# Editing a minibinder against dephospho-CoA kinase

The target is dephospho-CoA kinase from Candidatus Micrarchaeota.

Target sequence: MIVIGVAGLRAAGKSIANEVAKEFGVNSVEMRSIVVDMMKEKRIAVTNRSLREFADELRKKEGYDVVARKVIEKIKKMNEKALVVNGIRGYEELKRFREAFGDKFILIGVFAPQKMRFERVIKRNLPEDPKSWEEFVWADEKELGWGTADSFAFSDHIIVNAETKEEMREEVQKLLKKLLAKG

Starting binder sequence: MKIKLFMKNGNVKTLELEEGEAKFFLKKFAEVFKKHGDFGKPEGDLEERMKIMFPDIDDEEIEKIVKKVFK

A model of the two together, with the target as the first chain:
Amino acid sequence: MIVIGVAGLRAAGKSIANEVAKEFGVNSVEMRSIVVDMMKEKRIAVTNRSLREFADELRKKEGYDVVARKVIEKIKKMNEKALVVNGIRGYEELKRFREAFGDKFILIGVFAPQKMRFERVIKRNLPEDPKSWEEFVWADEKELGWGTADSFAFSDHIIVNAETKEEMREEVQKLLKKLLAKG
Amino acid sequence: MKIKLFMKNGNVKTLELEEGEAKFFLKKFAEVFKKHGDFGKPEGDLEERMKIMFPDIDDEEIEKIVKKVFK
Repeated sequence: MIVIGVAGLRAAGKSIANEVAKEFGVNSVEMRSIVVDMMKEKRIAVTNRSLREFADELRKKEGYDVVARKVIEKIKKMNEKALVVNGIRGYEELKRFREAFGDKFILIGVFAPQKMRFERVIKRNLPEDPKSWEEFVWADEKELGWGTADSFAFSDHIIVNAETKEEMREEVQKLLKKLLAKG
Repeated sequence: MKIKLFMKNGNVKTLELEEGEAKFFLKKFAEVFKKHGDFGKPEGDLEERMKIMFPDIDDEEIEKIVKKVFK
């Protein structure tokens, strides 16, 4: 099974990878979906805040690789030839994916300039998003410290989302076509 | 500010970062290297590699940050 991991900061455009994968008949899984499923089983209301708090507590209690371990168990049962796993966040998760899939695990880092990501965040105006530049920078540094910087350091491919959405999609299409042809 | 990431296939990817973002990446990459060991290219000791990866940060500042991470 080829597993294509995707990492990136807030509003970098990671979801484009899921969209393009669908064009190739490749399913995608969000890392956070495991946390959402656990919260629903415990009948805990899912908001952006409660999801983050639950995930942080889960990682403190069961290890920083816990979400990755559970996602790996899930995707191995799916009997897929290829899969996109979106939202990988740190070294401990990367380590588990590389142990489980070896050379079949490929990490794509999705990068967009900080000011561009800030503009996207302000325009979309989600309740738990930062509302000022200072708040956005603080949140970005926190997310980098949680492990997204590790993900960029260990990426097999970097896609830069600094131009149009269509240019981004074309770059992702070329990359996925190449990666899937090897399988 | 520029950061250079060295891919396994030998390609180099350059990212444009804000100054604070670049300095934070420098600190985190040095911490990752200390914690988990060498994570690839470019070759050289940690200071040499950070200077190559972060060409727009003064060498003296890089040396200070790396030394603090190892203390």

Every structure and binding outcome here is a computational prediction, not an assay result.

## Trial 1

Q: What's the predicted binding outcome of the binder edit H36Y?

A: A reduction, so the starting design remains the reference, the best so far. Binder His36 rests against target Tyr91, whereas the variant cannot be placed confidently. Tyrosine may be too bulky for this helix position.

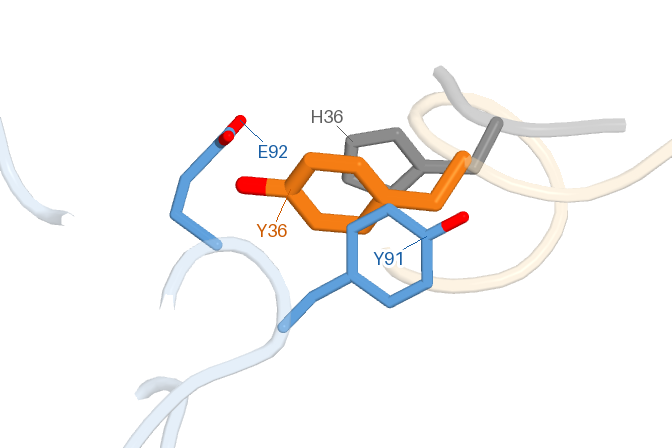
H36Y, with the old side chain gray, the new one orange, and target Tyr91 and Glu92 blue. Here and below, any dashes link polar atoms that lie close in one sampled model; some don't hold up in repeat predictions, and the text doesn't count them.

## Trial 2

Q: Does the K8F/K13P variant hold the target more tightly?

A: Seemingly not; its modelled grip loosens. Binder Lys8 and Lys13 form salt bridges with target Asp156 and Glu171, respectively. No reliable pose emerges, but both charges are gone, and proline may disrupt the binder's second strand.

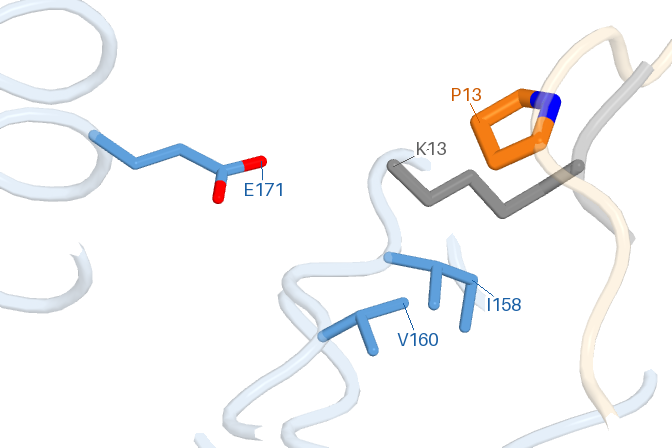
K13P overlaid on the earlier pose, near target Ile158, Val160 and Glu171.

## Trial 3

Q: How do L17D, E21D and F25Y change affinity?

A: They are predicted to lower it. Binder Leu17 touches target Phe111, binder Glu21 pairs with target Arg117, and binder Phe25 meets target Leu144 and Phe152. The variant's placement is uncertain; added polarity plausibly suits this greasy patch poorly.

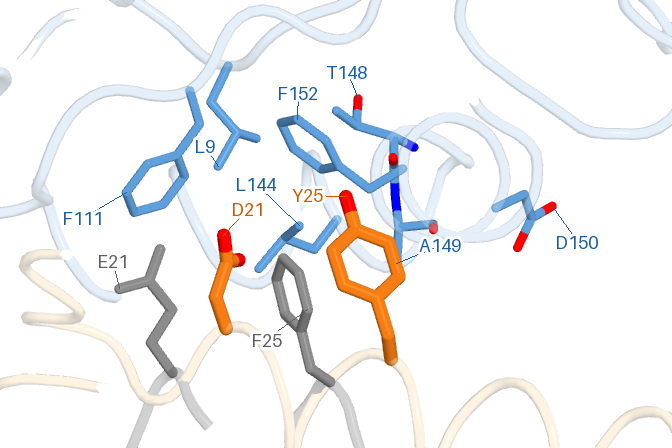
F25Y and E21D overlaid on the earlier pose, near target Phe111, Leu144 and Phe152.

## Trial 4

Q: Please excuse the basic question, but what does E18W do to affinity?

A: Reduces it, by prediction. Binder Glu18 sits in a loop against target Lys115. Tryptophan yields no dependable pose, perhaps because an acid better suits that positive neighbour.

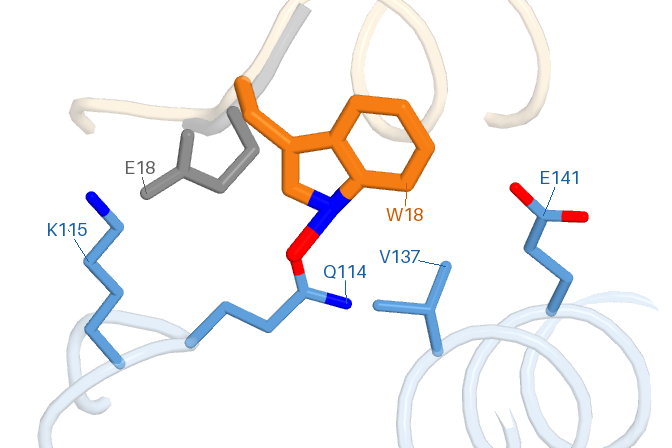
E18W near target Gln114 and Lys115.

## Trial 5

Q: What's the computed binding outcome of E16K with E21R?

A: A reduction. Binder Glu16 only grazes target Phe111, while binder Glu21 bridges to target Arg117. The new geometry is unresolved, but arginine could turn that attraction into repulsion, despite target Asp140 nearby.

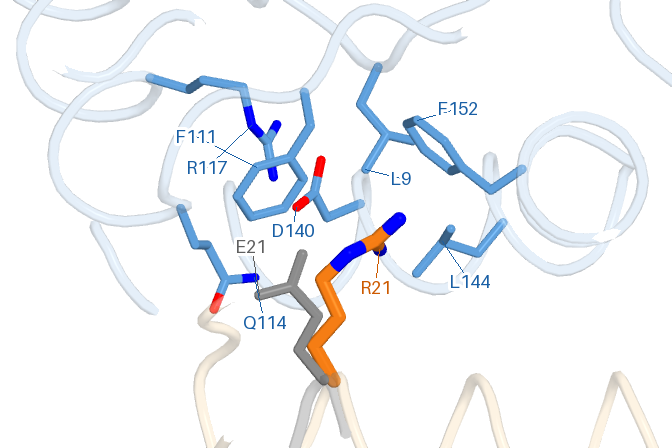
E21R overlaid on the earlier pose, near target Gln114, Arg117 and Asp140.

## Trial 6

Q: Does the K8R variant hold on more tightly?

A: Seemingly yes, in the model, and it becomes the reference. In the binder's loop, Arg8 keeps the salt bridge to target Asp156 and adds packing against that residue and target Arg98. Its broad, flat tip may outweigh both the nearby like charge and the contacts the binder's helix loses.

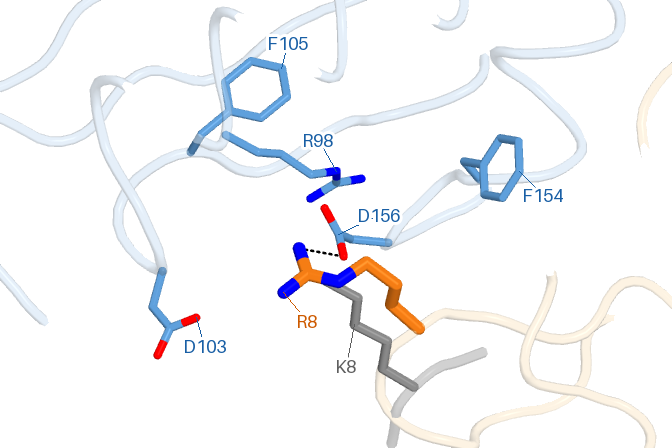
K8R near target Arg98 and Asp156.

## Trial 7

Q: How do L5E and F39E change affinity?

A: They are expected to lower it sharply. Binder Leu5 leans on target Ile158, and binder Phe39 covers target Ala153 and Phe154. The variant finds no convincing fit, possibly because burying acids against these nonpolar surfaces is costly.

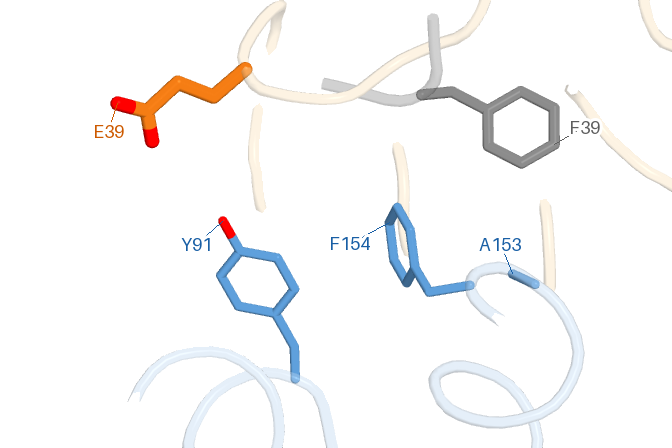
F39E overlaid on the earlier pose, near target Ala153 and Phe154.

## Trial 8

Q: A basic question, but what does M7L do to affinity?

A: Raises it, by prediction, so the edit joins the reference. On the binder's first strand, Met7 spans target Ser155 through Ile158; Leu7 touches just His157 and Ile158 of that stretch. Binder Asn9 gains contact with target Asp156 and a hydrogen bond to target His157, suggesting that leucine lets the loop settle.

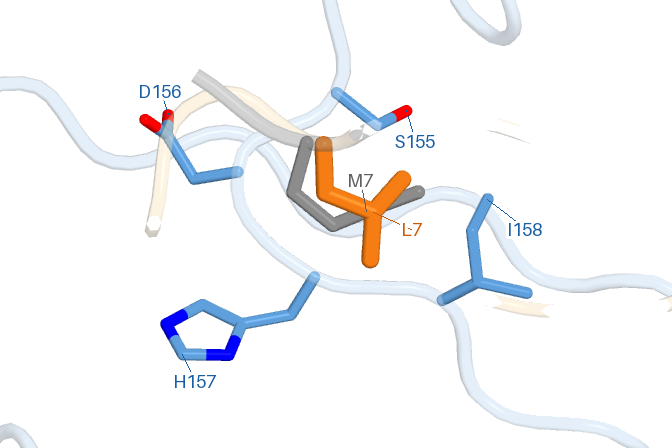
M7L beside target Ser155 through Ile158.

## Trial 9

Q: What's the predicted binding outcome of K28F with K71Q?

A: An improvement, and both carry forward. Binder Phe28 retains lysine's contacts with target Gly145 and Ala149 and adds target Glu141 and Leu144. Binder Lys27 gains a salt bridge to target Glu141, and binder Phe24 reaches target Val137. Binder position 71 makes no lasting contact either way. The ring may cover the target helix better, though neither edit is tested alone.

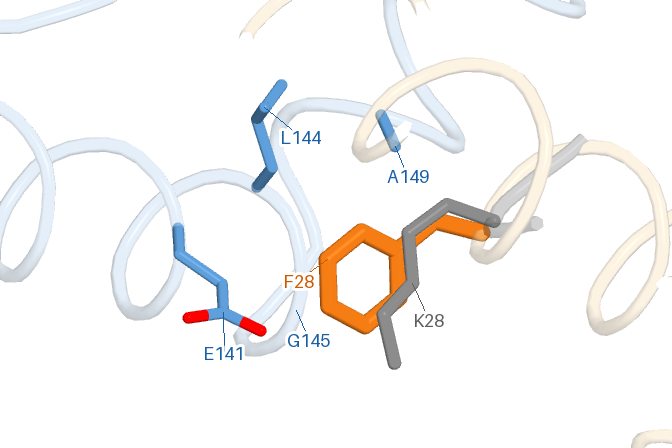
K28F near target Glu141, Leu144, Gly145 and Ala149.

## Trial 10

Q: Does the E18Q/F29S variant hold the target more tightly?

A: Seemingly not; its modelled grip loosens greatly. Binder Glu18 has a salt bridge to target Lys115, and binder Phe29 lies against target Ala149, Phe152 and Ala153. Without a trustworthy new pose, the missing charge and missing ring are both suspects.

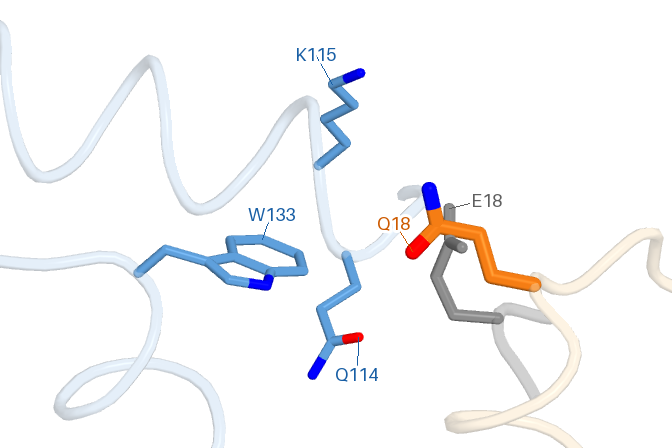
E18Q near target Gln114 and Lys115.

## Trial 11

Q: How do L15F, E16D and F33V change affinity?

A: They lower predicted affinity substantially. Binder Phe15 keeps target Phe111 and adds target Val160, while binder Asp16 loses a marginal contact. Binder Val33 cannot maintain phenylalanine's contacts with target Ala153 and Phe154, a loss that may outweigh gains elsewhere.

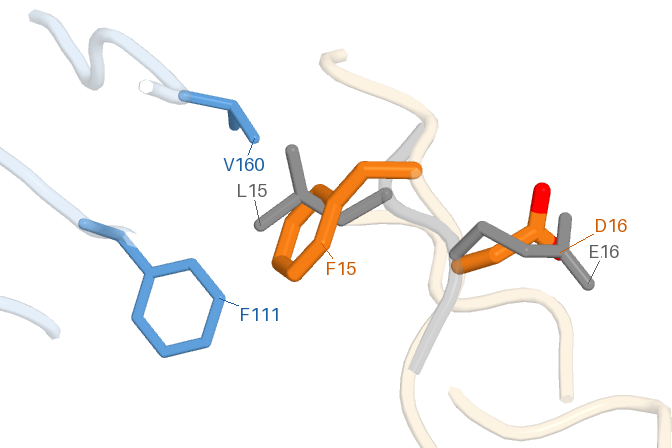
L15F and E16D near target Phe111 and Val160, with the old binder overlaid on the new pose.

## Trial 12

Q: Forgive the simple question, but what do L7K, R8K and G20N do to affinity?

A: Reduce it severely, by prediction. Binder Leu7 touches target His157 and Ile158, binder Arg8 grips the target's Asp156 loop, and binder Gly20 has no stable contact. The variant's position is unclear, but charging a nonpolar contact and undoing K8R could both hurt.

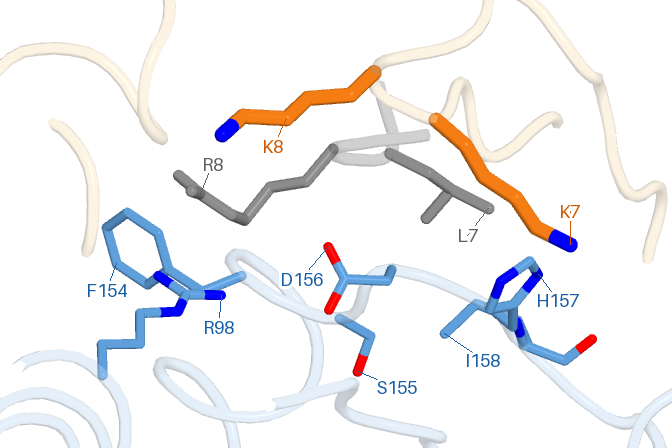
R8K and L7K near target Arg98, Asp156 and Ile158.

## Trial 13

Q: What's the computed binding outcome of E18D with F28K?

A: A large reduction. Binder Asp18, perhaps too short, loses the salt bridge to target Lys115. Binder Lys28 merely brushes target Gly145 and Ala149, where the ring packs well. Binder Lys27 also loses its salt bridge, suggesting a wider loosening along the helix.

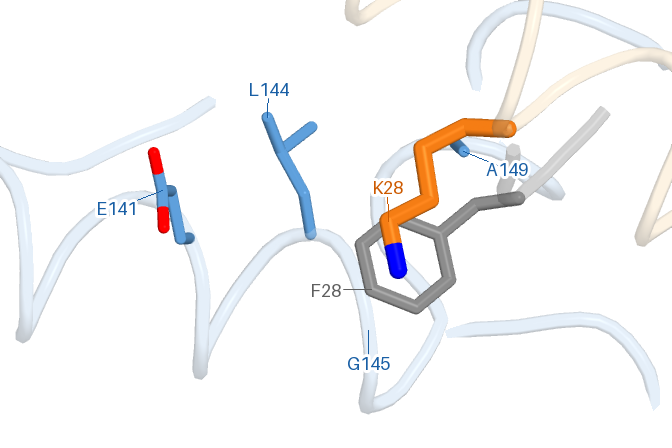
F28K near target Glu141, Leu144, Gly145 and Ala149.

## Trial 14

Q: Does the E18G/F24Y variant hold on more tightly?

A: Seemingly not; its predicted grip is far weaker. Binder Gly18 gives up target Gln114 and Lys115. Binder Tyr24 gains a hydrogen bond to target Glu141 but leaves target Leu144, and binder Lys27 loses its salt bridge. The new bond apparently cannot repay those losses.

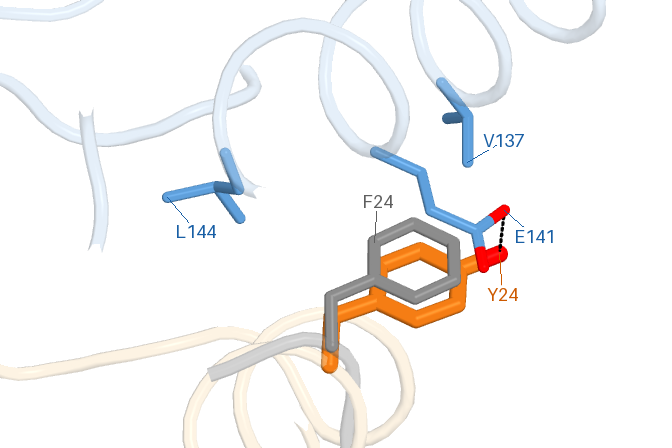
F24Y near target Val137, Glu141 and Leu144.

## Trial 15

Q: How do L15W, F24V and F25W change affinity?

A: They are predicted to raise it, and all enter the reference. Binder Trp15 extends from target Phe111 to target Ile158 and Val160. Binder Trp25 keeps target Leu144 and Phe152 while adding target Leu9 and Phe111. Binder Val24 retains only target Glu141, and binder Leu7 leaves target His157 and Ile158. The larger rings may compensate by filling out the hydrophobic patch, though no edit is isolated.

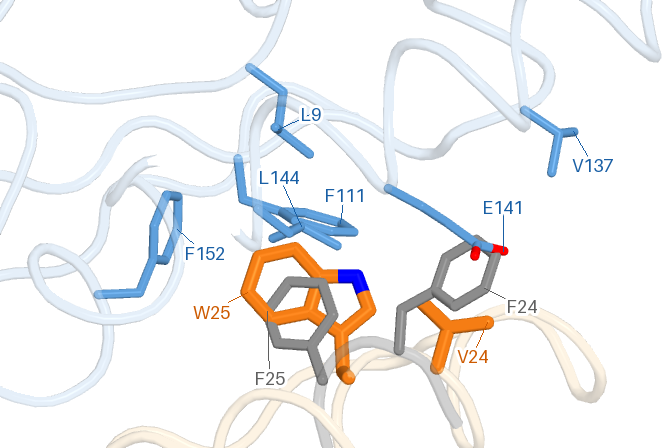
F25W and F24V near target Leu9, Phe111, Glu141 and Phe152.

## Trial 16

Q: Another basic question: what do R8T and V32Y do to affinity?

A: Reduce it steeply, in the model. Binder Arg8 bridges to target Asp156, and binder Val32 nestles against target Ala149, Asp150 and Phe154. No clear pose results; threonine cannot supply the charge, and tyrosine may crowd its site.

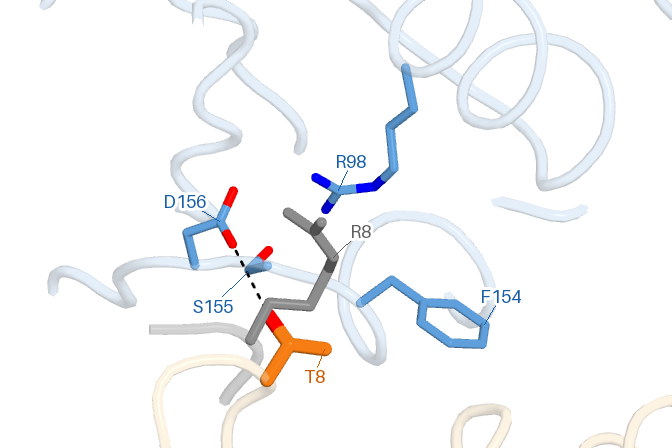
R8T near target Arg98 and Asp156.

## Trial 17

Q: What's the predicted binding outcome of R8Y, K13L and E21M?

A: A large reduction. In the reference, binder Arg8 pairs with target Asp156, binder Lys13 touches target Ile158, and binder Glu21 meets target Phe111 and Gln114. The variant cannot be reliably positioned, so the lost salt bridge is just one possible cause.

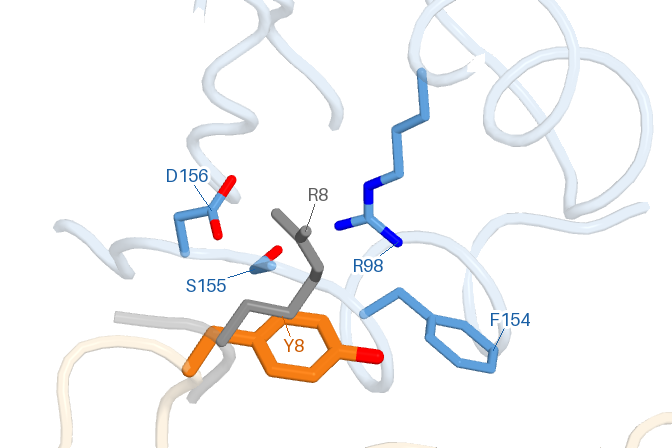
R8Y near target Arg98 and Asp156.

## What this target wants

The best design comes from trial 15 and carries M7L, K8R, L15W, F24V, F25W, K28F and K71Q. It is predicted to bind far better than the start, with a confidently modelled interface.

Final binder sequence: MKIKLFLRNGNVKTWELEEGEAKVWLKFFAEVFKKHGDFGKPEGDLEERMKIMFPDIDDEEIEKIVKKVFQ

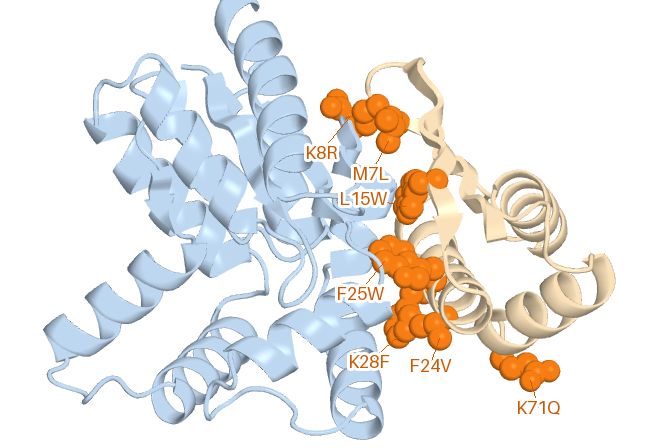
The final complex, with the target pale blue, the binder pale orange, and side chains that differ from the start as orange spheres.

The predictions favor a broad hydrophobic face. Binder Trp15 and Trp25 cover the patch around target Phe111, while binder Phe28, Phe29 and Phe33 follow the target surface from Glu141 to Phe154. Support for these rings comes from contacts and combined edits.

Single edits give firmer guidance on the binder: leucine over methionine at 7, arginine over lysine at 8 beside target Asp156, glutamate over tryptophan at 18 beside target Lys115, and histidine over tyrosine at 36.

Less directly, the predictions favor keeping binder Glu21 and a compact Val32. They argue against charges at binder positions 5, 7, 17 and 39, proline in the second strand, and giving up the rings at 28, 29 and 33.